The binder covered a surface of the target, a PadR-family transcriptional regulator from Eubacteriales, that ran from a group of helices onto neighboring strands. It offered aromatic rings and prolines interspersed with polar and basic groups. All structures and binding effects described here were computed, not measured.

Target sequence: MEAKLVTEMSRGYLQLIVLELLDEPIHGYGLLKKLREIGYDSVEANTLYPLLCRFEKNDWAQSQWLLTEGQPQKQYKITETGSEIRRQLNYLWEQQCEIMKKVKGRLDD

Starting binder, a minibinder of 87 residues: SEEELEKILEMALNGEDKDVVVEKLKEYLKDFSEEAAFDIIGDIIAAVQEQLEGDDDDDDDEEEKEELIEALEELRKYIILYKRAKQ

This is the structural model for those sequences.
């Protein structure tokens, strides 16, 4: 298996998780807290904020500066384009699960 | 103020002196909550990193922006520790 494929699977996996968390408006610090709560302790700010920036560049997420308690807060929310990418990533995840079953012989014959 | 934040962001994206950017940002965030300071610094780091990936500039500009990113990461750690110590 190509090391490139392993790397791509790892990246798409995190992207899918973050896109799922963007159904409701949320700021980056809040996303880090949610990731920790579900067991994604390894995601650091220097990974998450650039990912969010890339999501905006690709129109997968949009952001808005809001005054929260008198202080600016940048909140992110998934777009329609991002929702379509999320759907495709979920489909690819399901396909990977089926491929693994075949490799392990769970669907033999 | 929003104008001051936009000015600081512009300075960072133009590759201005990292020490000046860090000092202005530190003063701007002095009275902000931990979450707001964390977010603002994180968003600035990401914007500079995005520019580096899409920019084909001279090595001088890239080195200054990389040094700025490192300085901002240190500032973010400092601000978190400072604000928690003050509560």
């Amino acid at each position: 298996m190509e090391a490139k494929l392993v790397t791509e699977m790892s990246r798409g996996y995190l992207q899918l998780i973050v896109l799922e968390l963007l159904d409701e408006p949320i700021h980056g610090y809040g996303l880090l807290k949610k990731l920790r709560e579900i067991g994604y302790d390894s995601v650091e700010a220097n990974t998450l904020y650039p990912l969010l920036c890339r999501f905006e560049k690709n129109d997968w997420a949009q952001s808005q500066w809001l005054l929260t308690e008198g202080q600016p807060q940048k909140q992110y929310k998934i777009t329609e384009t991002g929702s379509e990418i999320r759907r495709q990533l979920n489909y690819l995840w399901e396909q990977q699960c089926e491929i693994m079953k075949k490799v392990k012989g769970r669907l033999d014959d | 103020s929003e104008e001051e934040l936009e000015k600081i962001l512009e300075m960072a994206l133009n590759g201005e002196d990292k020490d000046v950017v860090v000092e202005k940002l530190k003063e701007y965030l002095k009275d902000f909550s931990e979450e707001a300071a964390f977010d603002i610094i994180g968003d600035i780091i990401a914007a500079v990193q995005e520019q580096l990936e899409g920019d084909d500039d001279d090595d001088d500009d890239e080195e200054e922006k990389e040094e700025l990113i490192e300085a901002l990461e240190e500032l973010r750690k400092y601000i978190i520790l400072y604000k928690r110590a003050k509560q």

The binder's third helix lay across the target's Tyr29, Tyr49 and Pro50, while the loop before it met the target's Gln71 and Pro72. Each mutation was made in the working design, the most favorable sequence up to that point.

## G42N

For the binder carrying G42N, predicted association was strongly favored over the starting design. Gly42, in the third helix, had only grazed the target's Tyr49, whereas asparagine packed against it. The binder's Leu5 and Tyr28 also reached the target's Pro72, although its Phe38 left Tyr49. The new side chain probably filled a gap beside the ring. This mutant became the working design.

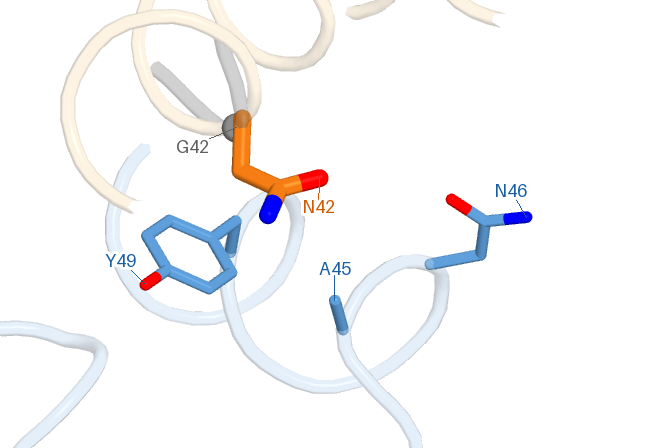
G42N near the target's Ala45, Asn46 and Tyr49, with the old side chain gray, the new one orange and target residues blue. Here and below, any dashes link polar atoms that lie close in one sampled model; some don't hold up in repeat predictions, and the text doesn't count them.

## D39S

Introduced into the working design, D39S produced a large loss in predicted binding. Asp39, in the third helix, had hydrogen-bonded to the target's Tyr49 and to the backbone at Gly28 and Tyr29. With serine, no reliable bound arrangement emerged. A short, neutral hydroxyl presumably could not replace a carboxylate accepting several hydrogen bonds.

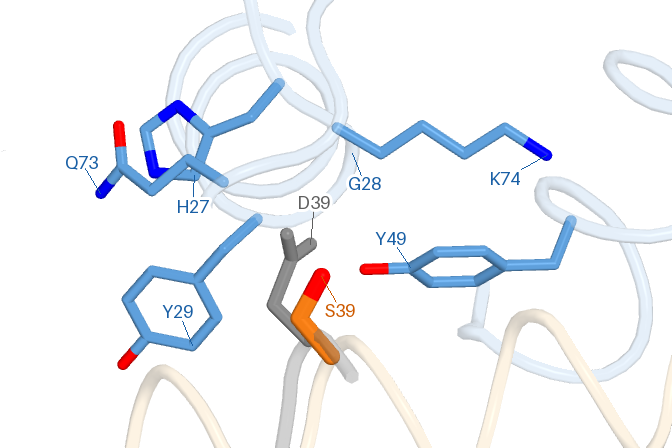
D39S with the target's His27, Gly28, Tyr29 and Tyr49.

## L5F

The L5F mutant was expected to bind about as well as the working design. Leucine and phenylalanine at this first-helix position both rested on the target's Trp65 and Pro72, so the larger ring found no new partner. Leucine was kept.

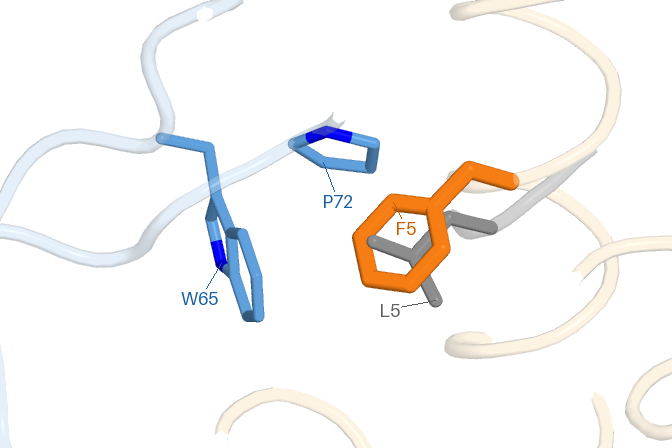
L5F beside the target's Trp65 and Pro72.

## F32V

With F32V in place, the binder was predicted to outbind the working design. In the loop, Phe32 had touched the target's Gln71 and Pro72; valine kept only Pro72. Nearby, the binder's Ser33 now packed against Gln71, its Ala36 shifted from Gln71 to Pro72, and its Glu2 reached the target's Trp65. The smaller side chain may have let the loop settle more comfortably. The mutation was carried forward.

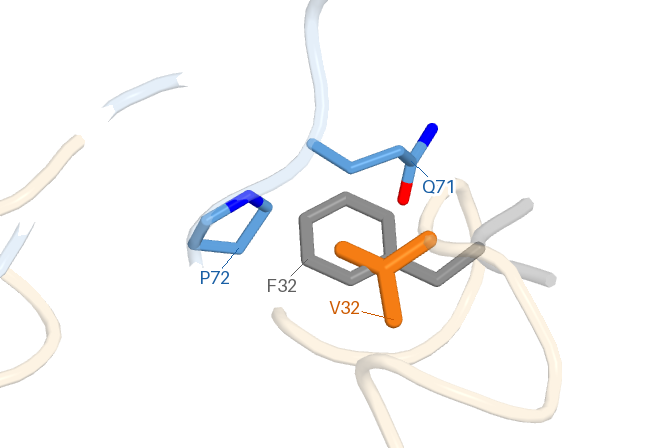
F32V beside the target's Gln71 and Pro72.

## D39L

D39L was predicted to strongly disfavor complex formation. Leucine resembles aspartate in shape, but its side chain cannot accept the hydrogen bonds that the target's Tyr49 and Tyr29 backbone had supplied. The complex could not be modelled with confidence, suggesting that this site needed polarity as well as fit.

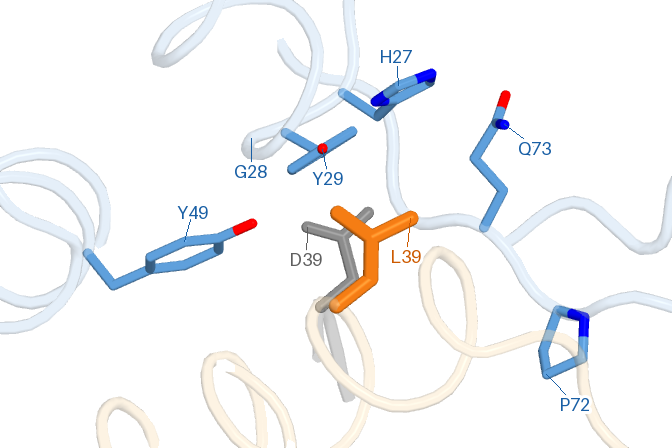
D39L with the target's His27, Gly28, Tyr29 and Tyr49.

## N42I

Following N42I, computed binding was sharply reduced. Asn42 had lain against the target's Tyr49, but isoleucine yielded no dependable placement of the binder. Bulk alone was evidently not enough here: branching close to the backbone, or loss of the polar amide, may have spoiled the fit.

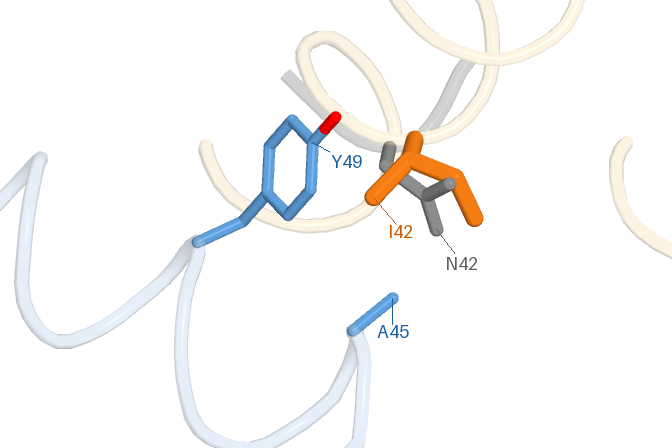
N42I near the target's Ala45 and Tyr49.

## E2K

For the binder carrying E2K, predicted association was on par with the working design. Glu2, at the start of the first helix, had leaned on the target's Trp65, which lysine merely brushed. Neither the contact nor the charge seemed to matter much, and glutamate stayed.

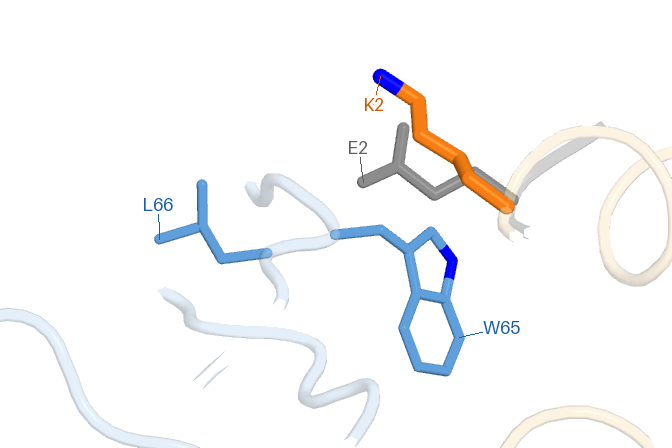
E2K near the target's Trp65 and Leu66.

## A36H

A36H produced a large loss in modelled binding. Ala36, early in the third helix, had sat against the target's Pro72. Histidine instead hydrogen-bonded to the target's Gln71 and Thr68 backbone and touched Gln73. Meanwhile the binder's Val32 left Pro72, and its Asp43 lost a salt bridge to the target's Lys74. The ring probably won its new bonds by displacing its neighbors.

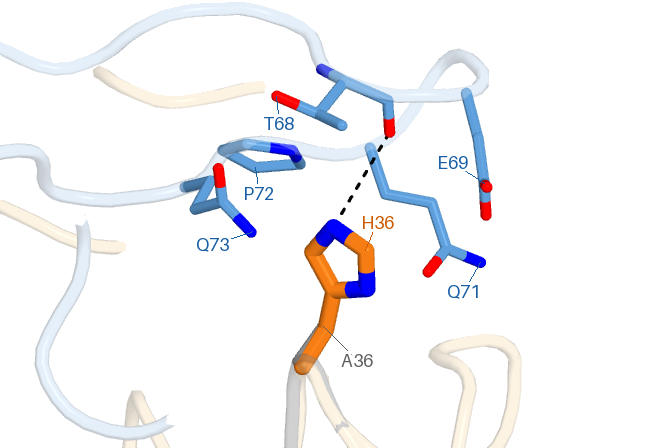
A36H among the target's Thr68, Gln71, Pro72 and Gln73.

## A36L

The A36L mutant was expected to bind far less avidly than the working design. Leucine extended alanine's contact with the target's Pro72 to Gln71 and Gln73, but the binder's Val32 again left Pro72, and its Glu35 lost a hydrogen bond to the target's His27. With polar and nonpolar replacements both faring poorly, size was the likely problem.

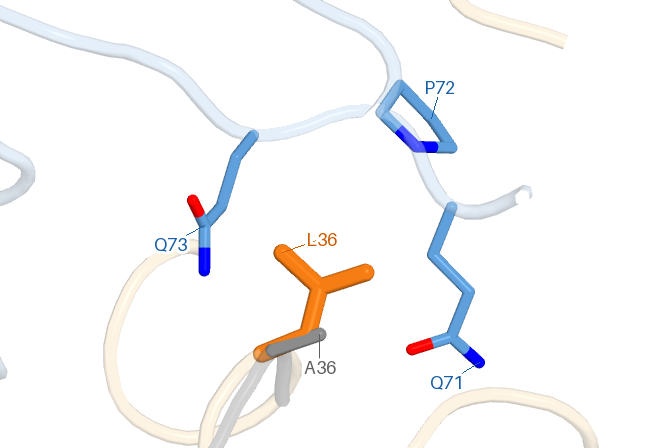
A36L beside the target's Gln71, Pro72 and Gln73.

## F38V

With F38V in place, the binder was predicted to underperform the working design. Phe38, in the third helix, had covered a hydrophobic patch formed by the target's Tyr29, Leu32 and Ala45. Valine, apparently too short, made no lasting contact. The binder's Glu35 and Asp43 also lost their polar links to the target's His27 and Lys74.

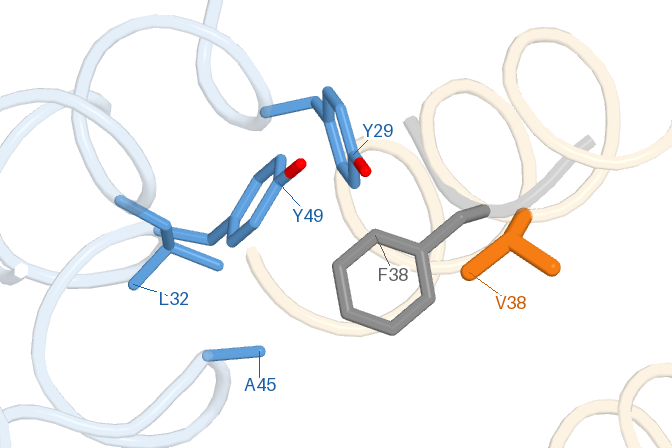
F38V facing the target's Tyr29, Leu32, Ala45 and Tyr49.

## F38A

F38A was predicted to disfavor complex formation severely. Alanine likewise lost hold of the target's Tyr29, Leu32 and Ala45, and the bond from the binder's Glu35 to the target's His27 again disappeared. The decline from phenylalanine through valine to alanine suggested that this patch rewarded a large nonpolar surface.

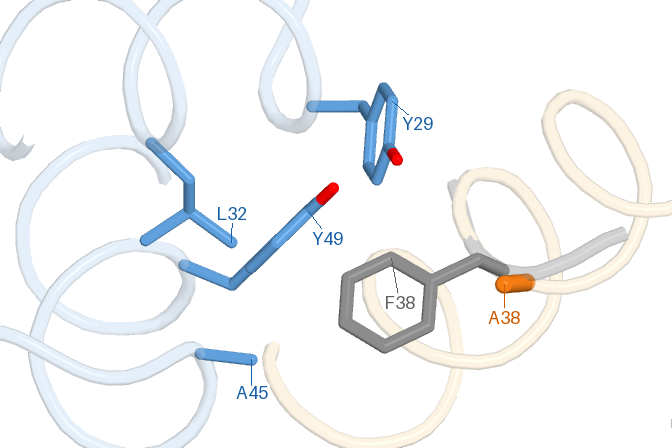
F38A facing the target's Tyr29, Leu32, Ala45 and Tyr49.

## E50K

Following E50K, predicted binding fell steeply. Glu50, farther along the third helix, had touched the target's Cys53 and formed a salt bridge with its Arg54. Lysine lay against the target's Cys53 and Lys57, and the binder's Asp43 lost its bridge to the target's Lys74. A positive charge was probably repelled at this basic end of the site.

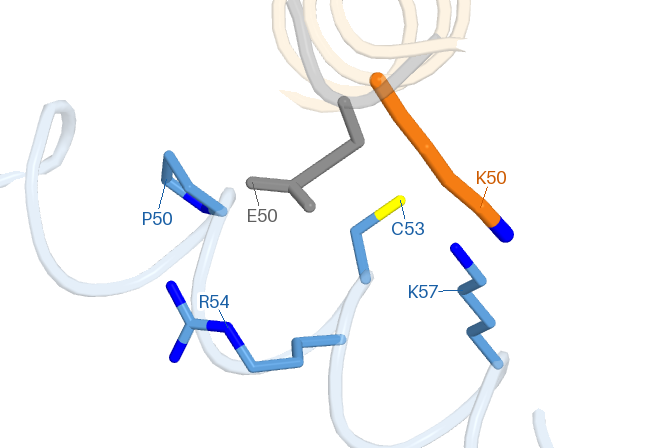
E50K near the target's Cys53, Arg54 and Lys57.

## E50Y

For the binder carrying E50Y, computed association was about level with the working design. Tyrosine also gave up the salt bridge to the target's Arg54 and rested on Cys53 and Lys57, but it carried no charge. The bridge therefore seemed replaceable, which supported repulsion as the explanation for lysine. The mutation was not kept.

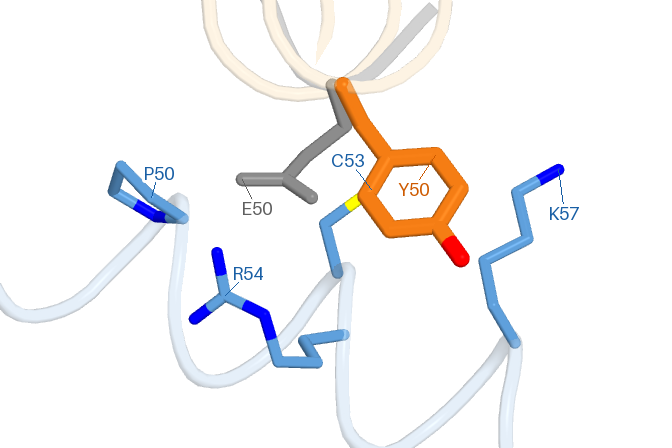
E50Y near the target's Cys53, Arg54 and Lys57.

## A46S

A46S produced a large loss in predicted binding. At this third-helix position, serine touched the target's Tyr49 and Pro50 just as alanine had, and only a contact between the binder's Asp39 and the target's His27 vanished. The contacts did not explain so large an effect. Burying a hydroxyl without a partner may have been costly.

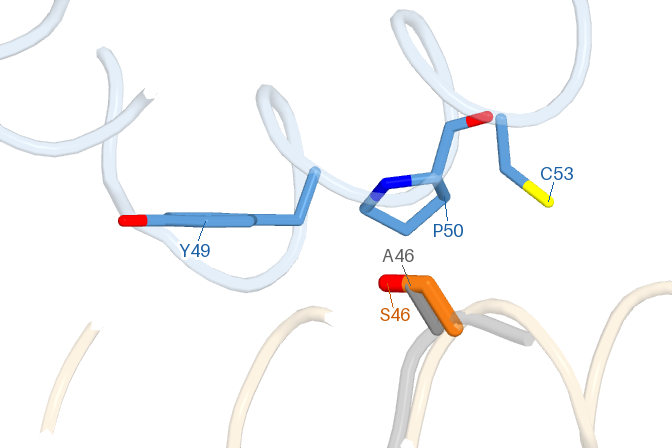
A46S against the target's Tyr49, Pro50 and Cys53.

## E50V

The E50V mutant was expected to bind more avidly than the working design. Valine kept glutamate's packing against the target's Cys53 and Arg54 and added Pro50 and Lys57, while the binder's Glu53 took over the salt bridge to Arg54. A compact nonpolar group apparently suited the proline, the cysteine and the hydrocarbon stems of the basic residues. This mutant became the working design.

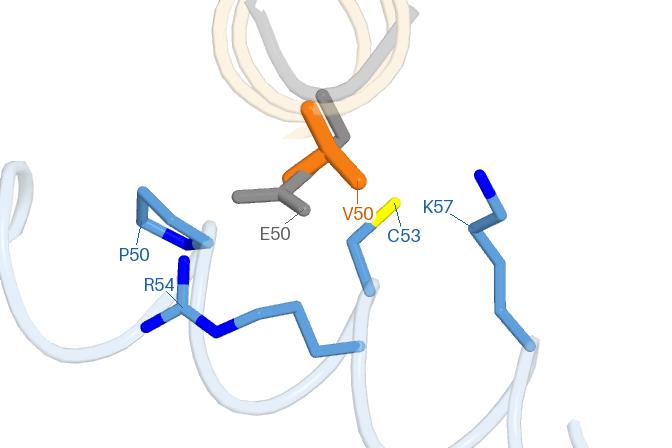
E50V among the target's Pro50, Cys53, Arg54 and Lys57.

## D31G

With D31G in place, the binder was predicted to roughly match the working design. Both aspartate and glycine, at the end of the second helix, only skimmed the target's Gln71, so the side chain seemed to contribute little. Aspartate was retained.

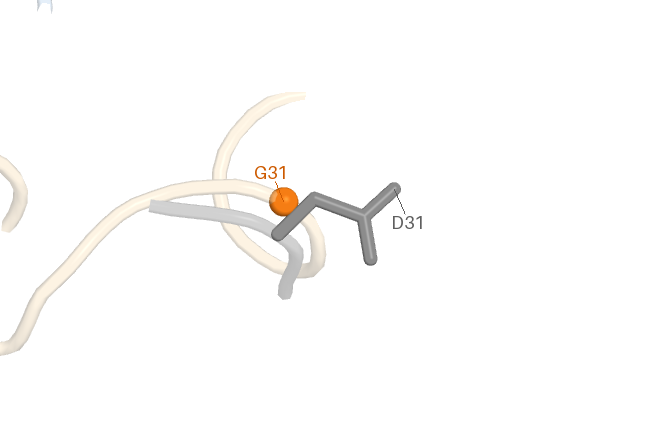
D31G, with no target residue close enough to be drawn.

## D39Q

D39Q weighed heavily against complex formation in the prediction. Glutamine gave up aspartate's hydrogen bonds to the target's Tyr49 and Tyr29 backbone, instead touching Trp65 and Lys74 and bonding to Tyr76. The binder's Glu73 and Arg76 acquired bonds to the target's Asn46, hinting at a shifted binder. Together with serine and leucine, this implied that the site needed aspartate's particular reach and charge.

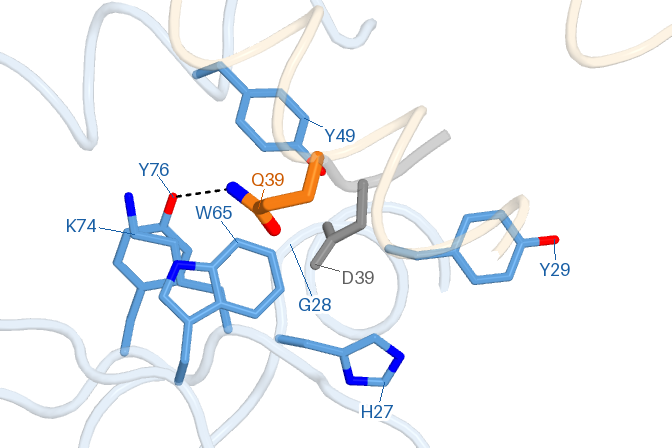
D39Q with the target's Tyr29, Tyr49, Trp65, Lys74 and Tyr76.

## What the predictions favored

The best design overall carried F32V+G42N+E50V and was predicted to bind far better than the starting binder, through a confidently modelled interface.

Final sequence: SEEELEKILEMALNGEDKDVVVEKLKEYLKDVSEEAAFDIINDIIAAVQVQLEGDDDDDDDEEEKEELIEALEELRKYIILYKRAKQ

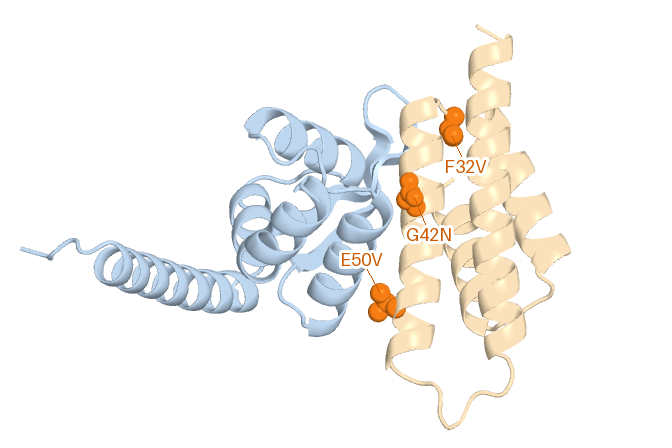
The final complex, with the target pale blue, the binder pale orange and side chains that differ from the start as orange spheres.

The predictions favored an interface carried by the binder's third helix. They called for aspartate at 39 to hydrogen-bond with the target's Tyr49 and Tyr29 backbone, a large hydrophobic ring at 38 over the target's Tyr29, Leu32 and Ala45, and asparagine at 42 against Tyr49. Alanine suited the close quarters at binder positions 36 and 46. Compact valines were preferred at 32, against the target's Pro72, and at 50, beside its Pro50 and Cys53. The binder's Ser33, Glu35, Asp43 and Glu53 supplied further polar links, untested by mutation, while its positions 2, 5 and 31 tolerated the changes tried.

The changes to avoid in the binder, by these predictions, were replacing Asp39, shrinking Phe38, enlarging Ala36, and placing isoleucine at 42, a hydroxyl at 46 or a positive charge at 50.